# Designing a minibinder against RsfS

The target is ribosomal silencing factor RsfS from Methylacidiphilum.

Target sequence: MSQRKAIRKHKAVLDIVLNKIDPFPPTSSHTALERDNLKLAQRCKTIILEKKGLDPLILDLRQISSFVDFFVVCTATSEPHLKALAFELEKKIREEFHLEPIHIEGSSKSHWIIIDYGPLLIHVFTEKERAFYELEKLWGDAPVL

Starting binder sequence: MIKELIKELKELIKELKEMDLPASDERIVKLVEKVVERFEEFRESEDFEENGPIGYILFKLIDELKLILERAEAANQ

Predicted complex (target, then binder):
Amino acid sequence: MSQRKAIRKHKAVLDIVLNKIDPFPPTSSHTALERDNLKLAQRCKTIILEKKGLDPLILDLRQISSFVDFFVVCTATSEPHLKALAFELEKKIREEFHLEPIHIEGSSKSHWIIIDYGPLLIHVFTEKERAFYELEKLWGDAPVL
Amino acid sequence: MIKELIKELKELIKELKEMDLPASDERIVKLVEKVVERFEEFRESEDFEENGPIGYILFKLIDELKLILERAEAANQ
Repeated sequence: MSQRKAIRKHKAVLDIVLNKIDPFPPTSSHTALERDNLKLAQRCKTIILEKKGLDPLILDLRQISSFVDFFVVCTATSEPHLKALAFELEKKIREEFHLEPIHIEGSSKSHWIIIDYGPLLIHVFTEKERAFYELEKLWGDAPVL
Repeated sequence: MIKELIKELKELIKELKEMDLPASDERIVKLVEKVVERFEEFRESEDFEENGPIGYILFKLIDELKLILERAEAANQ
């Protein structure tokens, strides 16, 4: 099979898969990001601690992912606290970095909120949901900062 | 079920980036077909209609794989 036909076969397979999942907003590539995303991730960790979030950590994905540089992961103690943490993170990042999220996925009802800033994804979980998904283990090859 | 699919997809993406192989390689084709088969099994499960954070992560990984394959196709033209 020619290389060109094999590539088209892979794309057709992926298009089938994508058509069977509800569309999400387009994923930003790592284009034109000139901000210090490590500084942003580190500030997120401080904000989380100030607002009583638990066990914040930063996963450094720069060597293993093409779509994201960092995950920030933390635990909220309740559904209202999860909502409050997400709100405070958005507010502080807007005030200090002048950034808006590309997308926010999930809710306090889902026990997991993702705030997507492109190269940085912030994951706010309740305790049970964090323990169930174990993102730290799924990306266990990523350094923890 | 969906965590296993994410792990497999993540491993496929890593292998493609590390091997720097052309998209026509039979190993790549077999890995993609395996991921598609696992996704079809997930689609038939009761979890398929759920949209949420885990689906968002899955979609981003699929987009990354699609981009890798598109770059390989463009390089071969």

All structures here are computed, and every verdict on binding comes from a predicted score for the interface, not from a measurement.

## Helix 1, helix 3 and the neighboring loops

The first design pairs the binder mutations Lys3Arg and Leu58Asn. Lys3, in helix 1, lies against target Phe132 and Tyr133 and hydrogen-bonds to the Phe132 backbone, while Leu58, in helix 3, grazes target Ile21. The design scores below its parent, the starting binder. Arg3 keeps the hydrogen bond and adds a salt bridge to target Glu134, but Asn58 makes no lasting contact and the binder shifts. A polar residue may suit the Ile21 surface poorly, though neither mutation is isolated.

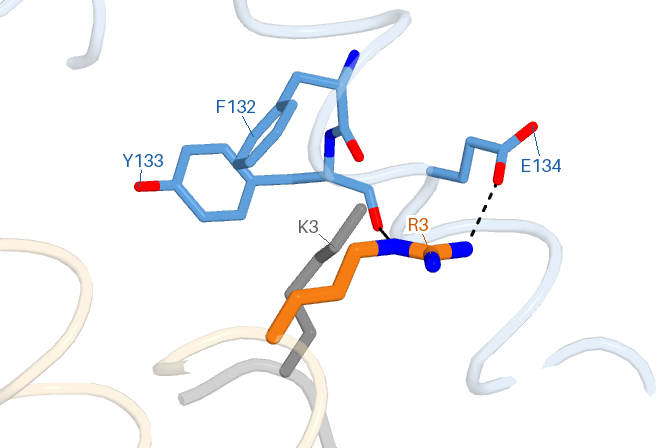
Lys3Arg beside target Phe132, Tyr133 and Glu134, with the old side chain gray, the new one orange and target residues blue. Here and below, any dashes link polar atoms that lie close in one sampled model; the text counts only contacts that most of the models share.

Tyr56Arg and Ala72Asp both alter helix 3. Tyr56 covers target Phe24, His103, Glu105 and Ile114 and hydrogen-bonds to Asp116, whereas Ala72 only brushes target Ile7. The pair is predicted to diminish binding. Arg56 forms salt bridges with target Asp22 and Asp116 but gives up Phe24 and Glu105, and Asp72 finds no stable partner. The new charge pairs may not repay the loss of a broad aromatic ring.

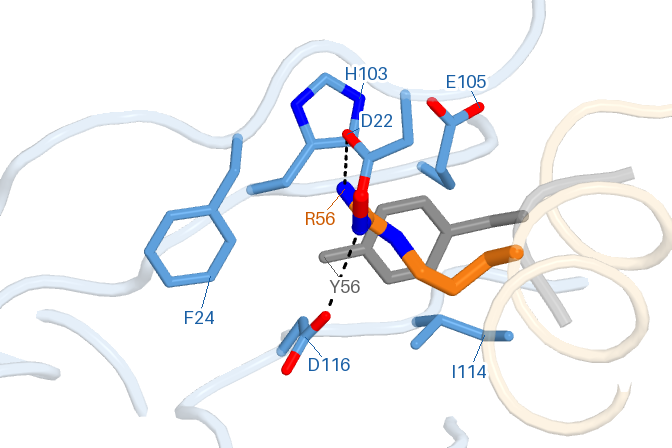
Tyr56Arg among target Asp22, Phe24, His103, Glu105, Ile114 and Asp116.

Asn51Asp changes a loop residue that touches and hydrogen-bonds to target Asp22. This design ranks level with the parent, which stays in place. The hydrogen bond gives way to two neighboring negative charges, so this contact probably contributes little.

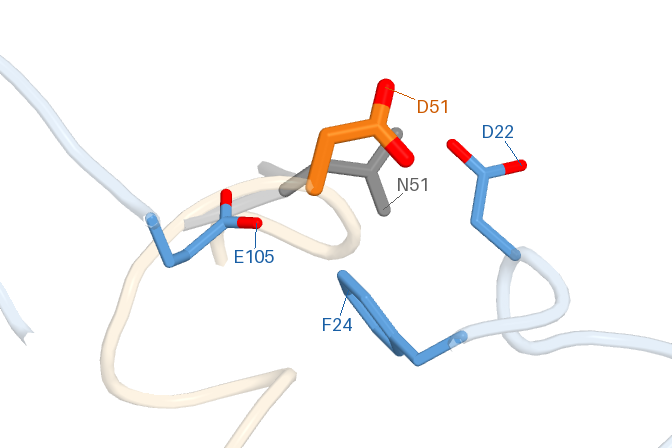
Asn51Asp near target Asp22, Phe24 and Glu105.

Lys60Gly removes a helix 3 side chain that rests on target Phe67 and forms a salt bridge with Asp116. It is predicted to be tolerated, without displacing the parent. Gly60 just skims target Phe67 and Trp139, and the binder resettles, with its Lys17 now pairing with target Asp141. Such rearranged contacts may offset the lost bridge.

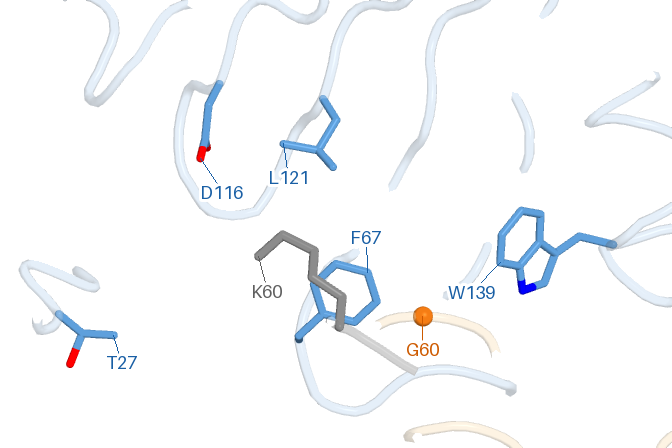
Lys60Gly with target Phe67, Asp116, Leu121 and Trp139.

Ile54Leu, Leu61Trp and Glu70Gln arrive together in helix 3. Ile54 sits against target Trp112 and Tyr133, Leu61 against Phe67 and Trp139, and Glu70 at the fringe of Lys11. The combination underperforms in silico. Leu54 keeps its partners, Trp61 retains only Trp139, and Gln70 drifts free. The binder also moves, losing helix 2 contacts with target His10 and Val17. The bulky tryptophan is a plausible but unproven cause.

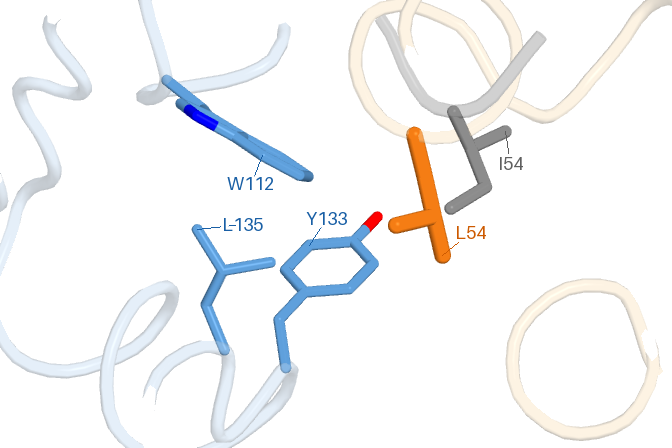
Ile54Leu beside target Trp112, Tyr133 and Leu135.

Lys14Glu reverses the charge of a helix 1 residue that hardly reaches target Asp141. The score is essentially unchanged, and the parent is retained. Glu14 lies near that aspartate, but the repulsion may be weak at such a marginal contact, or balanced by a new salt bridge from binder Lys3 to target Glu134.

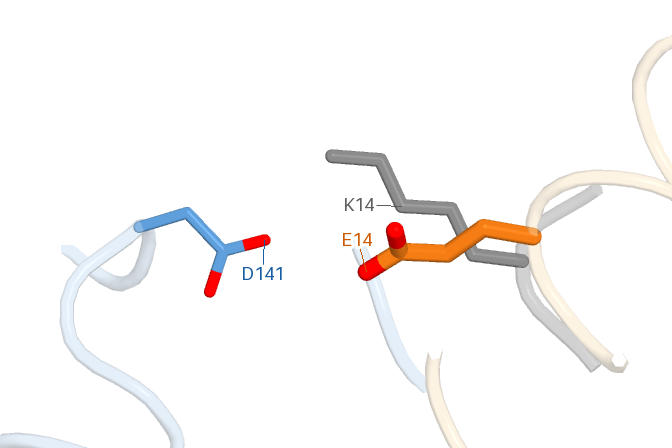
Lys14Glu next to target Asp141.

Ala23Leu, in a loop, is combined with Glu70Gln. The old residues make only glancing contact with target Ala6 and Lys11, respectively. The design ranks neither higher nor lower and is set aside. Neither new side chain engages the target consistently, so both positions seem peripheral, even though the binder shifts and loses some hydrophobic contacts.

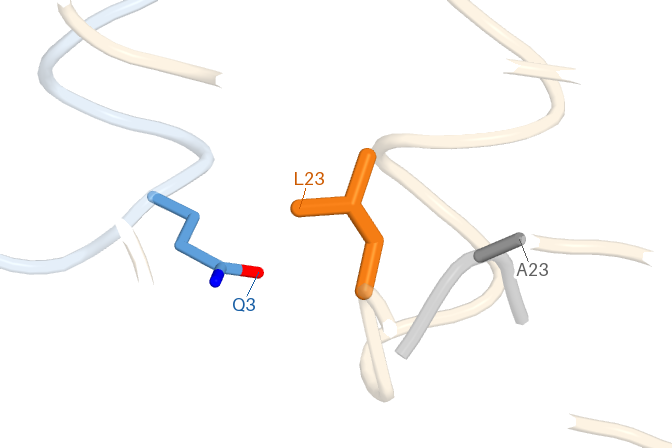
Ala23Leu near target Gln3, with the old binder superimposed on the new pose.

## The start of helix 1

Lys3Ala trims away the side chain that meets target Phe132 and Tyr133 and bonds to the Phe132 backbone. The mutation is predicted to be tolerated, and the starting binder remains the parent. Ala3 merely grazes target Leu138, which suggests that the lysine's contacts bring little net benefit.

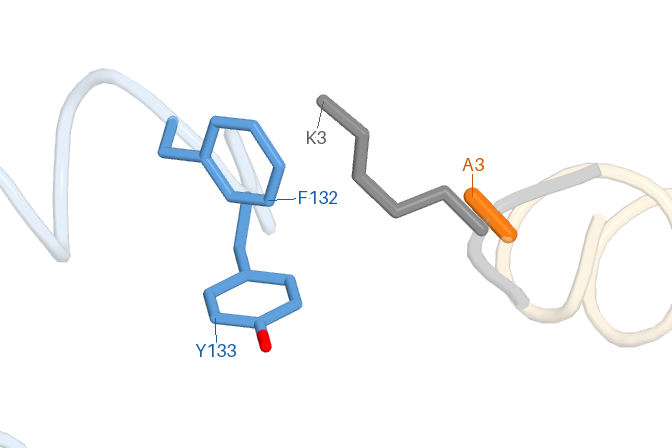
Lys3Ala beside target Phe132 and Tyr133.

Lys3Leu replaces the same lysine, with its Phe132 and Tyr133 contacts, by a branched hydrocarbon. This is predicted to boost binding, and the design becomes the parent. Leu3 leans on target Tyr133 with no hydrogen bond. Leucine probably covers the ring without the cost of partly burying a charge, while alanine is too short to do so.

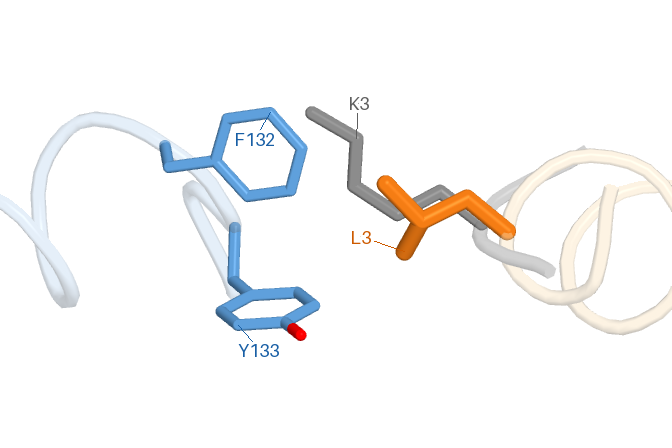
Lys3Leu beside target Phe132 and Tyr133.

## The loop before helix 3

Leu16Ile in helix 1 and Glu50Pro in this loop change residues with no persistent target contact. Together they outperform the parent in silico, and both are carried forward. Ile16 stays off the interface, but Pro50 settles against target Ile21, and binder Lys14 gains contact with target Asp141. Proline may stiffen the loop while supplying a nonpolar surface, although Ile16 could contribute through the fold.

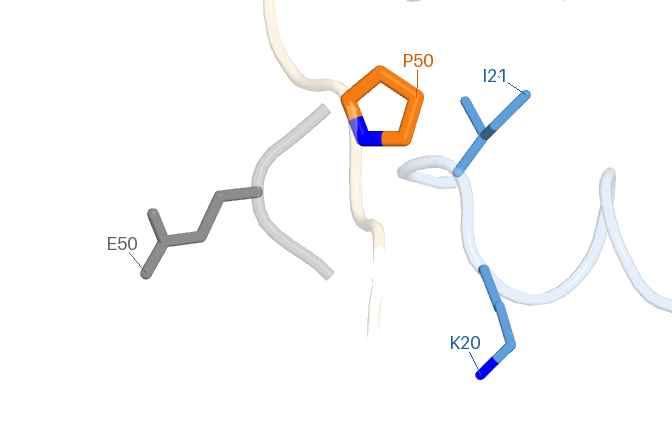
Glu50Pro near target Lys20 and Ile21, with the old binder superimposed on the new pose.

The next design adds Pro22Asp, Asn51Lys and Leu67Phe. Binder Pro22, in an earlier loop, and Leu67, in helix 3, have no regular target partners, while Asn51 touches target Asp22. The trio is predicted to be advantageous and forms the new parent. Binder Phe67 now meets the target's own Phe67, Lys51 lies against target Asp22 without a salt bridge, and binder Asp22 stays clear. Helix 1 also gains contacts with target Ile64 and Trp139. The aromatic pairing and a better charge match may both help, but the credit cannot be divided.

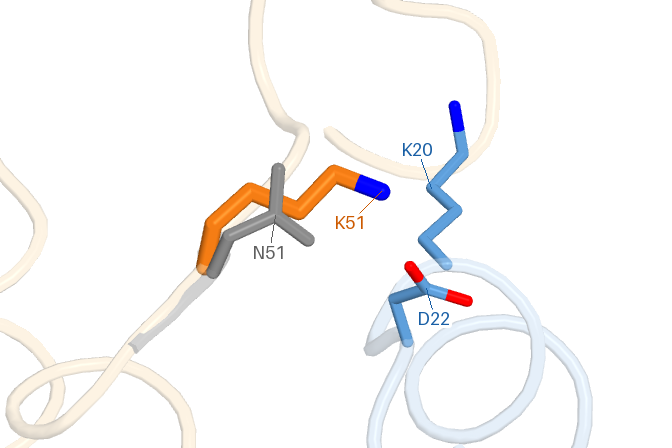
Asn51Lys beside target Lys20 and Asp22.

## The helix 1 lysines and the middle of helix 3

Lys14Gln, Lys17Phe and Arg71Gln each remove a positive charge. In this parent, Lys14 touches target Ile64 and forms a salt bridge with Asp141, Lys17 runs along target Gln63, Ile64 and Ser65 and hydrogen-bonds to Ser66, and Arg71 in helix 3 has no lasting partner. The design scores far below the parent. Gln14 holds Asp141 by just a hydrogen bond, Phe17 loses both serines, and Gln71 remains unengaged. Weaker polar anchoring of helix 1 is a likely contributor.

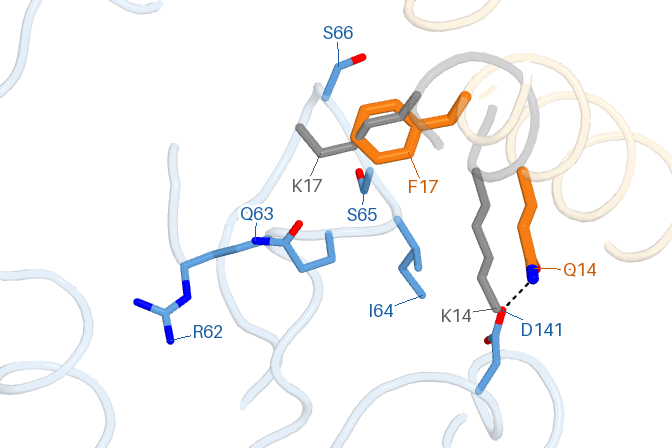
Lys17Phe and Lys14Gln along target Arg62 to Ser66 and Asp141.

Met19Gly, at the end of helix 1, comes with Ser24Thr in the following loop and Asp63Arg in helix 3. Of the old residues, only Asp63 reaches the target, lightly, at Phe67. The design ranks lower and is dropped. Thr24 gains target Gln3 and Ile7, and Arg63 gains Leu18 and a salt bridge to target Asp22. These additions do not explain the decline, which might reflect glycine loosening the helix or arginine fitting poorly.

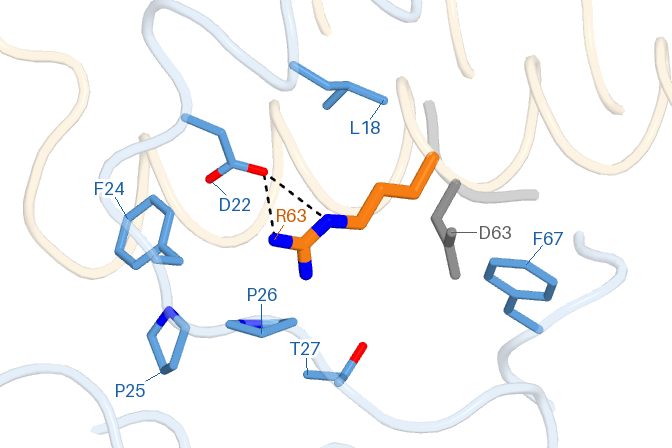
Asp63Arg with target Leu18, Asp22, Phe24, Thr27 and Phe67.

Lys10Arg alters a helix 1 residue that lies against target Ile64 and Trp139, hydrogen-bonds to the Leu138 backbone and pairs with Asp141. Alone, it is predicted to be damaging. Arg10 keeps the polar links and Trp139 but loses Ile64, while binder Ile6 and Lys14 lose Trp139 and Ile64, respectively. The broader guanidinium group probably disturbs a snug fit, so charge alone seems insufficient.

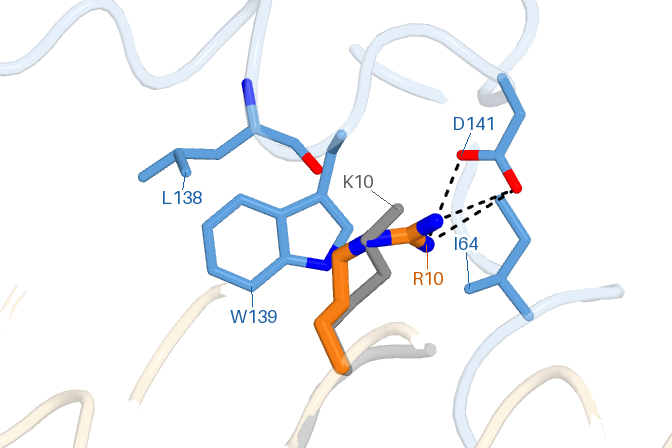
Lys10Arg among target Ile64, Leu138, Trp139 and Asp141.

Gly52Leu is paired with Asp63Arg. Gly52, in the loop before helix 3, skims target Glu105, as Asp63 does target Phe67. This design underperforms by a wide margin in silico. Leu52 adds no real contact, Arg63 again reaches target Leu18 and Asp22, and helix 1 loses contacts with Ile64 and Trp139. The loop may need a backbone shape that glycine allows, although Arg63, common to two lower-ranked designs, is also suspect.

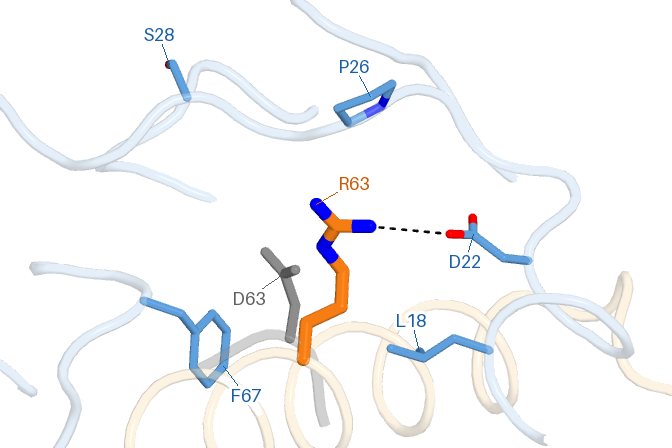
Asp63Arg with target Leu18, Asp22, Pro26, Ser28 and Phe67.

Lys10Arg and Lys17Phe together replace the lysine that pairs with target Asp141 and the one that bonds to Ser66. The design scores below the parent. Arg10 again loses target Ile64, and Phe17 lies along Ile64, Ser65 and Ser66 without a hydrogen bond. Since Lys10Arg alone gives a comparable decline, Phe17 may add little harm, and it probably does not account by itself for the steep drop seen alongside Lys14Gln and Arg71Gln.

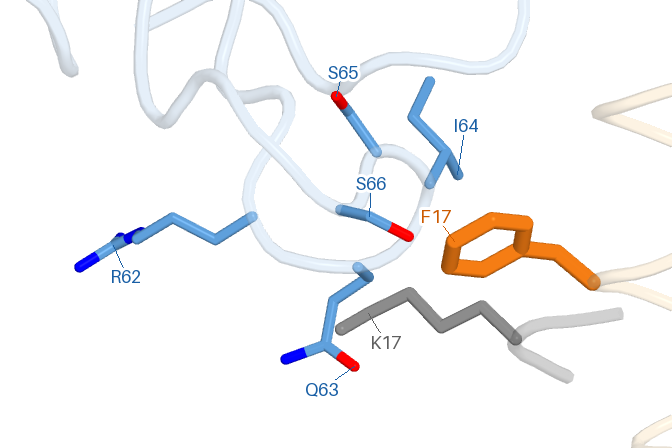
Lys17Phe along target Arg62 to Ser66.

## The whole interface

The best design carries Lys3Leu, Leu16Ile, Pro22Asp, Glu50Pro, Asn51Lys and Leu67Phe. It ranks far above the starting binder, and its interface is predicted with confidence.

Final binder sequence: MILELIKELKELIKEIKEMDLDASDERIVKLVEKVVERFEEFRESEDFEPKGPIGYILFKLIDELKFILERAEAANQ

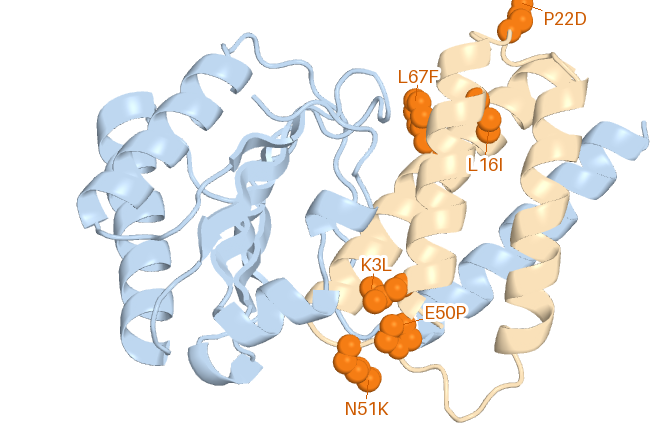
The final complex, with the target pale blue, the binder pale orange and side chains that differ from the start as orange spheres.

The predictions favor a largely hydrophobic helix 3. Binder Pro53, Ile54, Tyr56 and Ile57 cover the target strands around Trp112 and Ile114, with Tyr56 also bonding to Asp116. Binder Phe59, Ile62 and Leu65, joined by Val36 and Phe39 of helix 2, meet the target helix spanning His10 to Leu18. Many of these positions are never mutated, so their importance is inferred from the model.

At the edges, the predictions favor leucine at binder position 3 against target Tyr133, and lysine at position 10 beside target Trp139 and Asp141. With less certainty, they favor Lys14 and Lys17 along target Ile64, a loop with Pro50, Lys51 and Gly52, and an aromatic residue at 67 facing target Phe67.

Arginine at binder position 10 is disfavored on its own. Arg56, Asn58, Trp61, Arg63 and Leu52 also warrant caution, though each appears only alongside other mutations. A new salt bridge is no assurance of a better prediction here, and side chains that fit the target's shape appear to matter more.